Shaping a nanobody to the helical face of an Acinetobacter DUF4376 protein

This site on a DUF4376 domain-containing protein from Acinetobacter posed a problem of mixed chemistry. Its largely helical surface placed greasy and aromatic side chains beside charged and polar ones, so a nanobody had to cover the former without depriving the latter of hydrogen-bond partners. All structures and binding effects described here were computed, and none was measured.

Target sequence: MDNVFYFANVDKQALDIRQSDADLGDGYQLISSDEHDKLYTAINNQCVFFKDLTISTPRPSAYSKLENGVWVDSRTDIQKREDYLATLSPLTQRQFKLALLQNNLLDKTEAAINAISDSTKKSQINIEYNYAGSFERQSDSVLYMVNLLQLTDDQVDQMWQQAMKL

Starting nanobody: DVQLQASGGGSVQAGGSLRLSCVASQNIDDFFTMGWYRQVPGSQRERVALIFDVFEIYAGSVEGRFTISRDNAKNSIYLQMNNLKPEDSAVYYCRASNFRTYWGQGTQVTVSS

In silico complex, binder last:
């Protein structure tokens, strides 16, 4: 029967199994089979372990850092906003127009475009509105149209999320 | 070929002001929008302000402190930056767009504590 010895390294969040109890150095410490099984399960469940071999709650997201035993999002508000915007895929003409229709904005959008006093700007936005192959959440034409409608970012984001499913 | 020349960057203490300028090589009425973006090393460029025909939009982090404006006679846009904070430190880029997007060279803004 093979003798099996278990090791843990808190700094590396690593486990090791050997057929010798020889000191591995580099911060590894001998642990029991039961401790190894608990830590192995915890690591697979996105937890970290501490020096006393207690286990954190699961890591809530890829952006989480542990601060004083509590998971915190490590991103700035700007980074959070940019990452969220990256999840908003381009809309097709159909999706964009349906989003406007479903939110009772189709006629309002066309009226707002028709009310543009600068004829060159009106023509430019009409070309995008009627002929763009897709609409991107942060494109100039989308930003222009949603501000003509006085929509908030939250309103547009919610409509966009729903439109992506159409 | 469109060229955009940005200037006005520099070093200033927190609470100070700077005014950025961007001169276009053509009539700026030809653009659908113009504006300013900024970039901190290791990050993507973020929108700071855009100017359209009848309104301007601002990033939330600068609203109330920054003002974008244009002078059509000088083919220029400006960014008046007041109450500057260390987090405003970045390279600022002028951008113009119609059916294509054009970028100017960056101008460094450094705000010390």

Residues are numbered sequentially along each chain, without an antibody numbering scheme. At the start, the binder's CDR1 reached target K121, Q124, D140 and Y144, and its CDR2 lay mainly against target L143, Y144 and N147. In CDR3, R95 formed a salt bridge with target D140. Each mutant added several binder replacements to the current lead, initially this starting design, and was compared with it.

Mutant 1. With D30S, F32L and I57L, predicted binding was improved. In CDR1, L32 kept the phenylalanine's contacts with target D140 and Y144 but exchanged Q124 for I125, a plausible hydrophobic match. S30, like the aspartate, only grazed target Q124. In CDR2, L57 held target L143 and released N147, while F52 gained contact with L143. This mutant became the current lead.

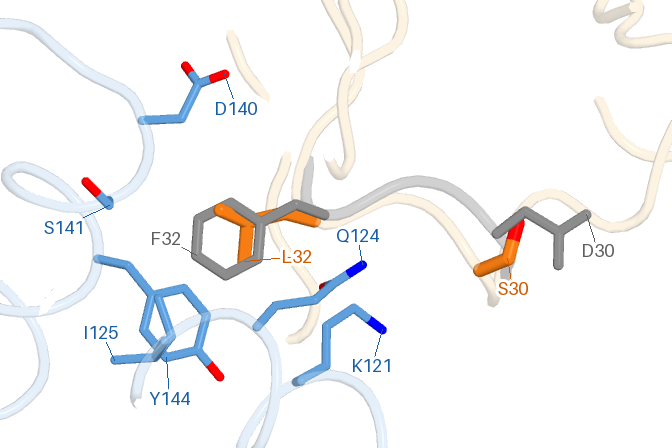
F32L and D30S near target Q124, I125, D140 and Y144, with old side chains in gray, new ones in orange and target residues in blue. In every panel, a dashed line is a polar contact in that particular model; the discussion ignores those that don't recur across predictions.

Mutant 2. F31M, F52L, F55Y and S97I were predicted to impair binding severely. Previously, binder F52 and F55 had together covered target L143, Y144 and N147, and S97 had hydrogen-bonded to target D140, which an isoleucine side chain cannot do. The mutant could not be placed reliably on the target, so the cause remained uncertain.

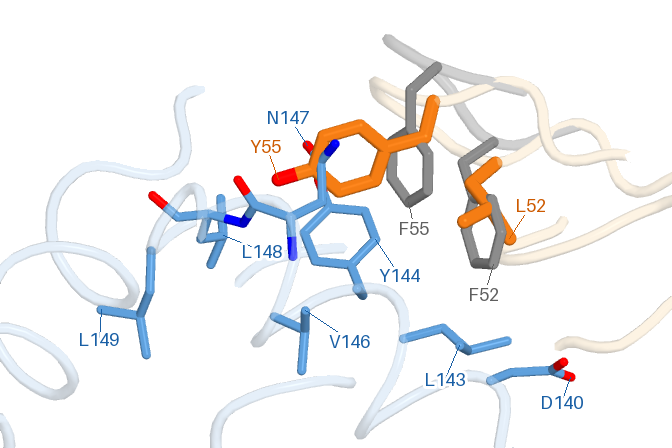
F55Y and F52L, laid onto the earlier pose, near target L143, Y144 and N147.

Mutant 3. The combination V54L, L57N and N98E underperformed badly in silico. Polar N57 only brushed target L143, against which leucine had packed, and L54 lost a faint contact with target N147. Binder F52 also left L143. E98 gained a backbone hydrogen bond to target Q124, but this apparently could not offset the thinner hydrophobic cover.

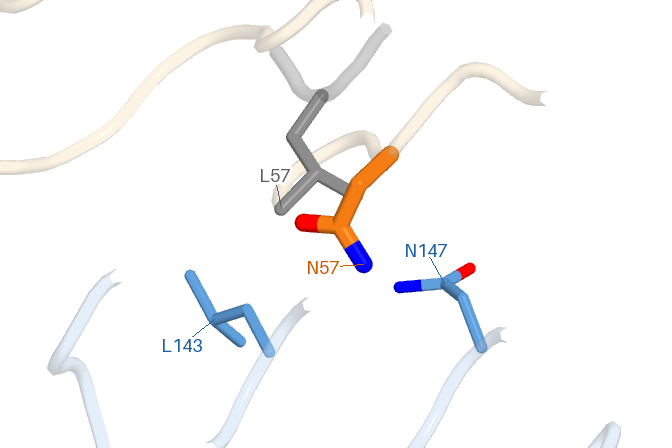
L57N beside target L143 and N147.

Mutant 4. T33S, L57V and N98F were expected to help. In CDR1, S33 hydrogen-bonded to target D140, where threonine had only packed. In CDR3, F98 settled against target T120, whereas asparagine had merely grazed Q124. Binder S30 also gained a hydrogen bond to target D118. These gains seemed to outweigh V57's looser contact with target L143 and the loss of binder S97's bond to D140. All three replacements entered the current lead.

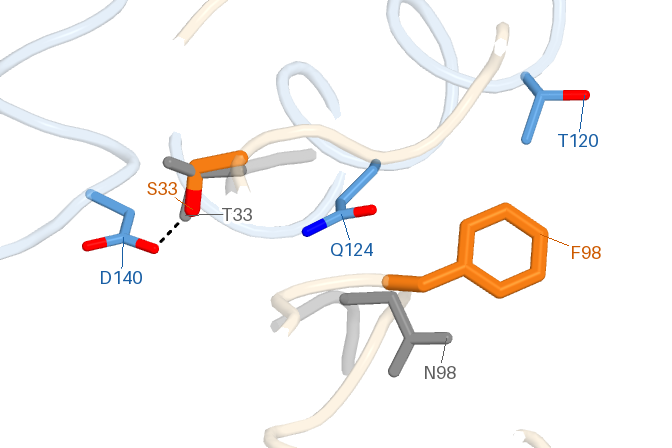
N98F and T33S with target T120, Q124 and D140.

Mutant 5. After L50G, R95D and S97G, predicted binding was sharply reduced. R95D removed the salt bridge to target D140 and put a negative charge in its place, a likely penalty near that carboxylate. The glycines gave up light contacts around D140, and binder L32 lost hold of it too.

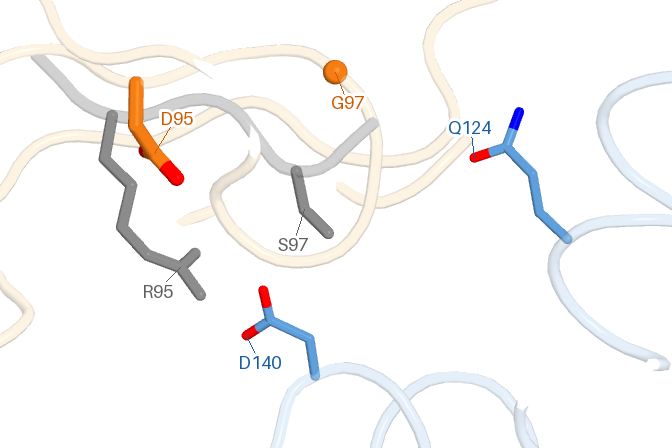
R95D and S97G near target Q124 and D140.

Mutant 6. F31W, L32I and F98L underperformed in silico. I32 gained target K121 but lost D140, suggesting that branching nearer the backbone altered the fit. L98 made a backbone hydrogen bond to target Q124 but gave up the ring's packing on T120, as did neighboring binder F99. W31 remained as peripheral as the phenylalanine.

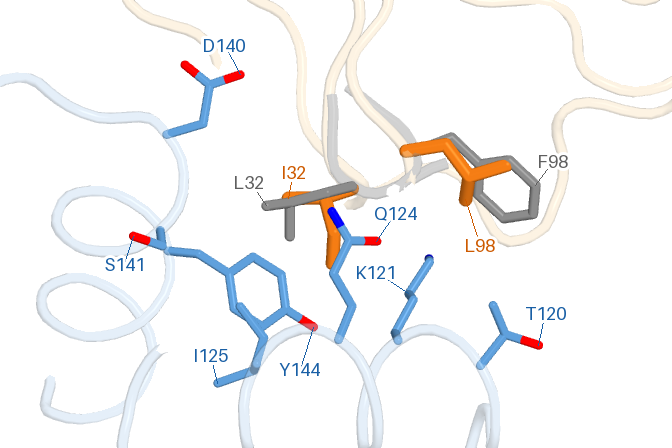
L32I and F98L among target T120, K121, Q124, I125 and D140.

Mutant 7. Together, L50I, R95I, F98L and F99Y were expected to hurt. Uncharged I95 could not maintain the salt bridge with target D140, and L98 only skimmed target T120. I50 remained marginal. Y99 preserved the phenylalanine's packing on target T120 and Q124 and its backbone bond to Q124, which pointed toward positions 95 and 98 as the likelier causes.

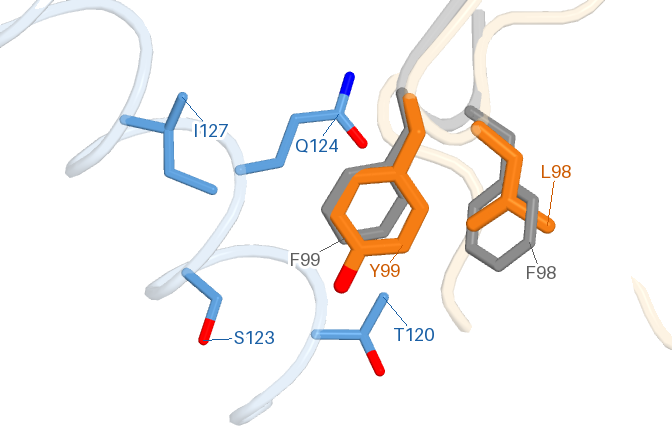
F99Y and F98L near target T120, S123, Q124 and I127.

Mutant 8. Predicted binding fell steeply with D53W, S97L and F98S. In the current lead, CDR2's D53 formed a salt bridge with target K121, which bulky, neutral tryptophan could not reproduce. F98S removed the ring that had rested on target T120, and S97L enlarged a residue close to target D140. No dependable pose emerged to test these explanations.

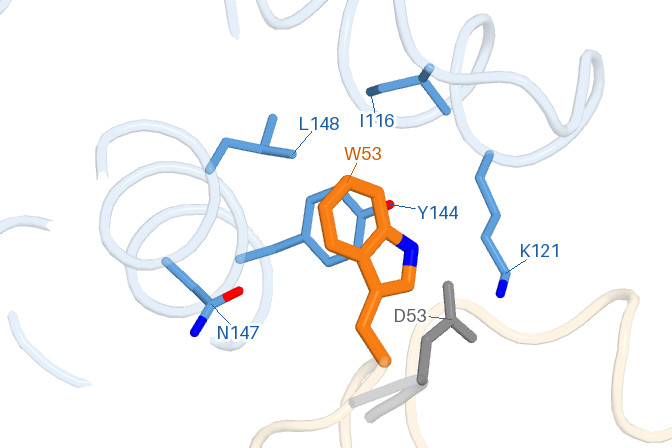
D53W, laid onto the earlier pose, near target K121, Y144 and L148.

Mutant 9. S30W, F98N and F99S were predicted to impair binding. Small polar residues at 98 and 99 surrendered the aromatic packing on target T120. W30 made a backbone hydrogen bond to target Q124 but lost serine's bond to D118. Binder D53 also lost its salt bridge with target K121, so the disturbance appeared to reach CDR2.

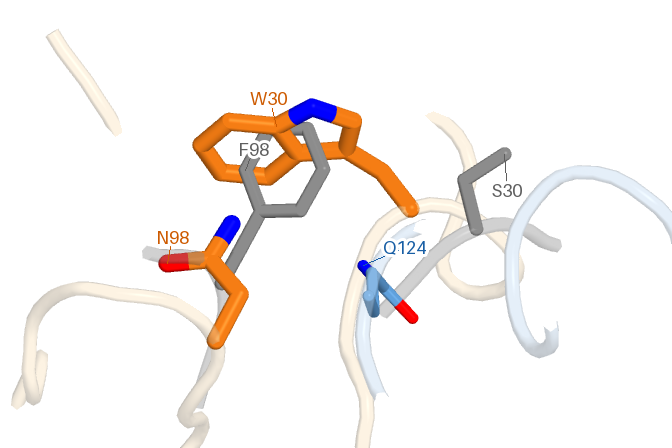
S30W and F98N near target Q124, with the old binder laid onto the new pose.

Mutant 10. For S30T, F52L and F99G, predicted binding was greatly reduced. L52 still packed against target D140, L143 and Y144, as phenylalanine had. The clearer losses lay elsewhere: T30 no longer engaged target D118 or T120, and G99, lacking a side chain, retained only a glancing contact with target Q124.

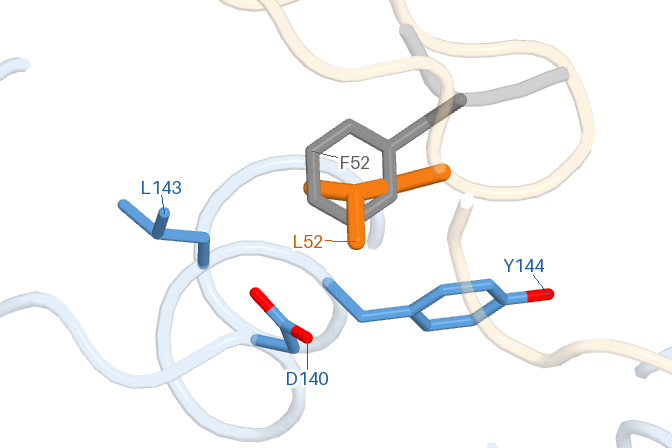
F52L against target D140, L143 and Y144.

Mutant 11. S30T, F52G and F99G were expected to hurt substantially. G52 abandoned the surface around target L143 and Y144. G99 kept its backbone hydrogen bond to target Q124 but lost the ring's packing, suggesting that the bond alone was a poor substitute. T30 packed on target T120 this time, yet again missed D118.

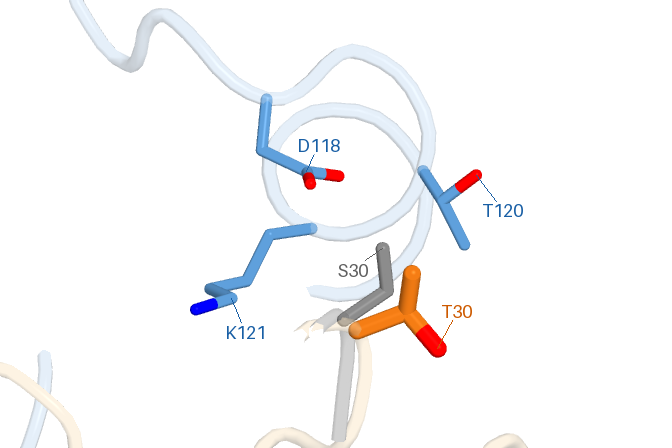
S30T near target D118, T120 and K121.

Mutant 12. The mutant carrying S30Y, L32F and F99H fell far below the current lead in silico. Y30 lost the hydrogen bond to target D118, and the restored F32 touched target S141 in place of I125. H99 made no lasting contact, so a smaller, more polar ring seemed ill-suited to target T120 and Q124. Binder D53's salt bridge with target K121 disappeared as well.

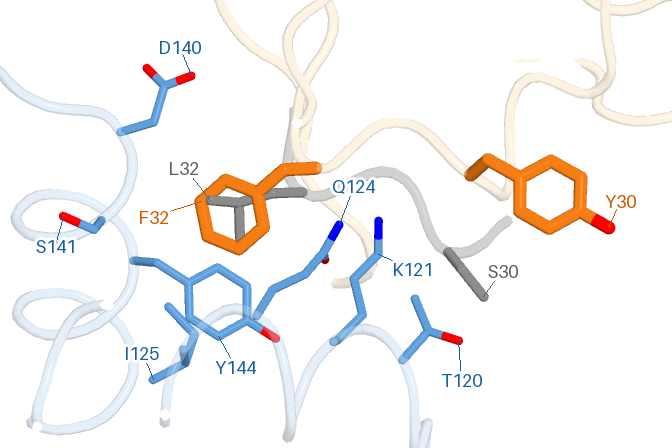
L32F and S30Y near target T120, Q124, I125, S141 and Y144.

Mutant 13. F31M, F52L and S97K reduced predicted binding. L52 held target L143 and Y144 but lost D140, while K97 packed against D140, which serine had only grazed. M31 remained at the margin. Binder F99 lost its backbone hydrogen bond to target Q124, although F98 gained one. These modest exchanges did not clearly explain the decline.

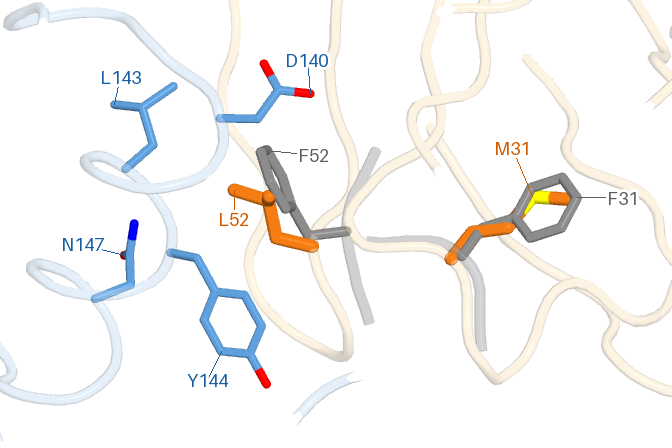
F52L and F31M, shown with target D140, L143, Y144 and N147.

Mutant 14. S30H, F31W, L32N and V54Y were predicted to impair binding heavily. H30 preserved serine's contacts with target D118 and T120, W31 stayed peripheral, and Y54 found no stable partner. N32, however, lost leucine's packing on target Q124, I125, D140 and Y144, probably because an amide suited that partly hydrophobic patch poorly. Binder F99 also slipped from target T120.

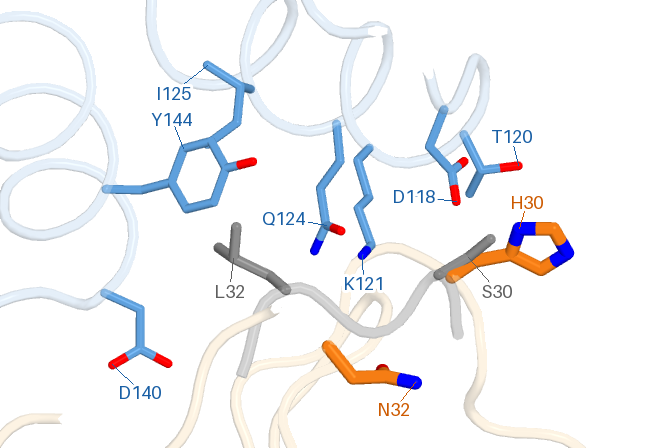
S30H and L32N near target D118, T120, I125 and Y144.

Mutant 15. D29Y, V54S, S97K and R100G outperformed the current lead in silico. In CDR1, Y29 kept the backbone hydrogen bond to target K121 and added packing on D118, while removing a negative charge near that acid. S54 hydrogen-bonded to target N147, which valine had only brushed. K97 brought a positive side chain against target D140, and binder F99 extended onto target S123 and I127. Position 100 had no stable contact before or after. The replacements were kept together, with their individual contributions unresolved.

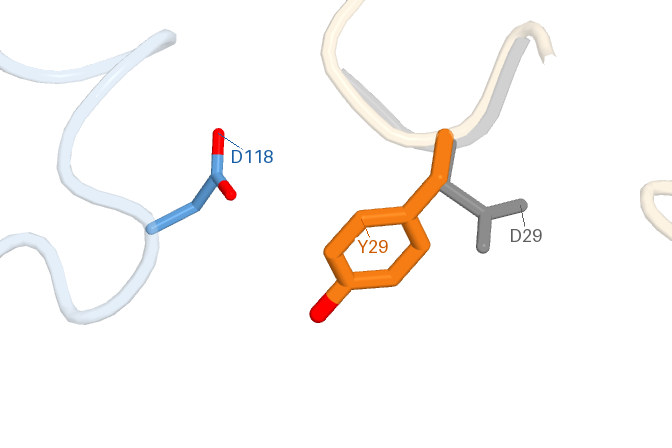
D29Y beside target D118.

Mutant 15 was the best design overall, with a confidently modelled interface and predicted binding far better than at the start. It combined the replacements of mutants 1, 4 and 15.

Final nanobody: DVQLQASGGGSVQAGGSLRLSCVASQNIYSFLSMGWYRQVPGSQRERVALIFDSFEVYAGSVEGRFTISRDNAKNSIYLQMNNLKPEDSAVYYCRAKFFGTYWGQGTQVTVSS

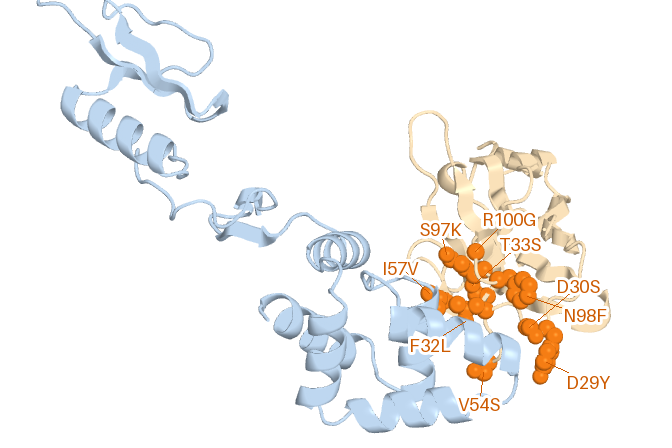
The whole final complex, with the target in pale blue, the binder in pale orange and side chains that differ from the start as orange spheres.

Because replacements always came in groups, the preferences at single positions remained inferences. Around target D140, the predictions favored positive charges and hydrogen-bond donors: binder R95, framework R47 and S33, with K97 appearing in both a gain and a loss. They also favored acidic D53 opposite target K121, small polar S30 and S54 facing target D118 and N147 respectively, and aromatic Y29 against D118.

For packing, the predictions favored binder L32 against target I125 and Y144, F52 and F55 over the stretch from target L143 to N147, and F98 and F99 along the helix bearing target T120 and Q124. They argued against removing the charge at binder positions 53 or 95, putting asparagine at 32, shrinking F52, or exchanging the CDR3 phenylalanines for smaller or strongly polar residues.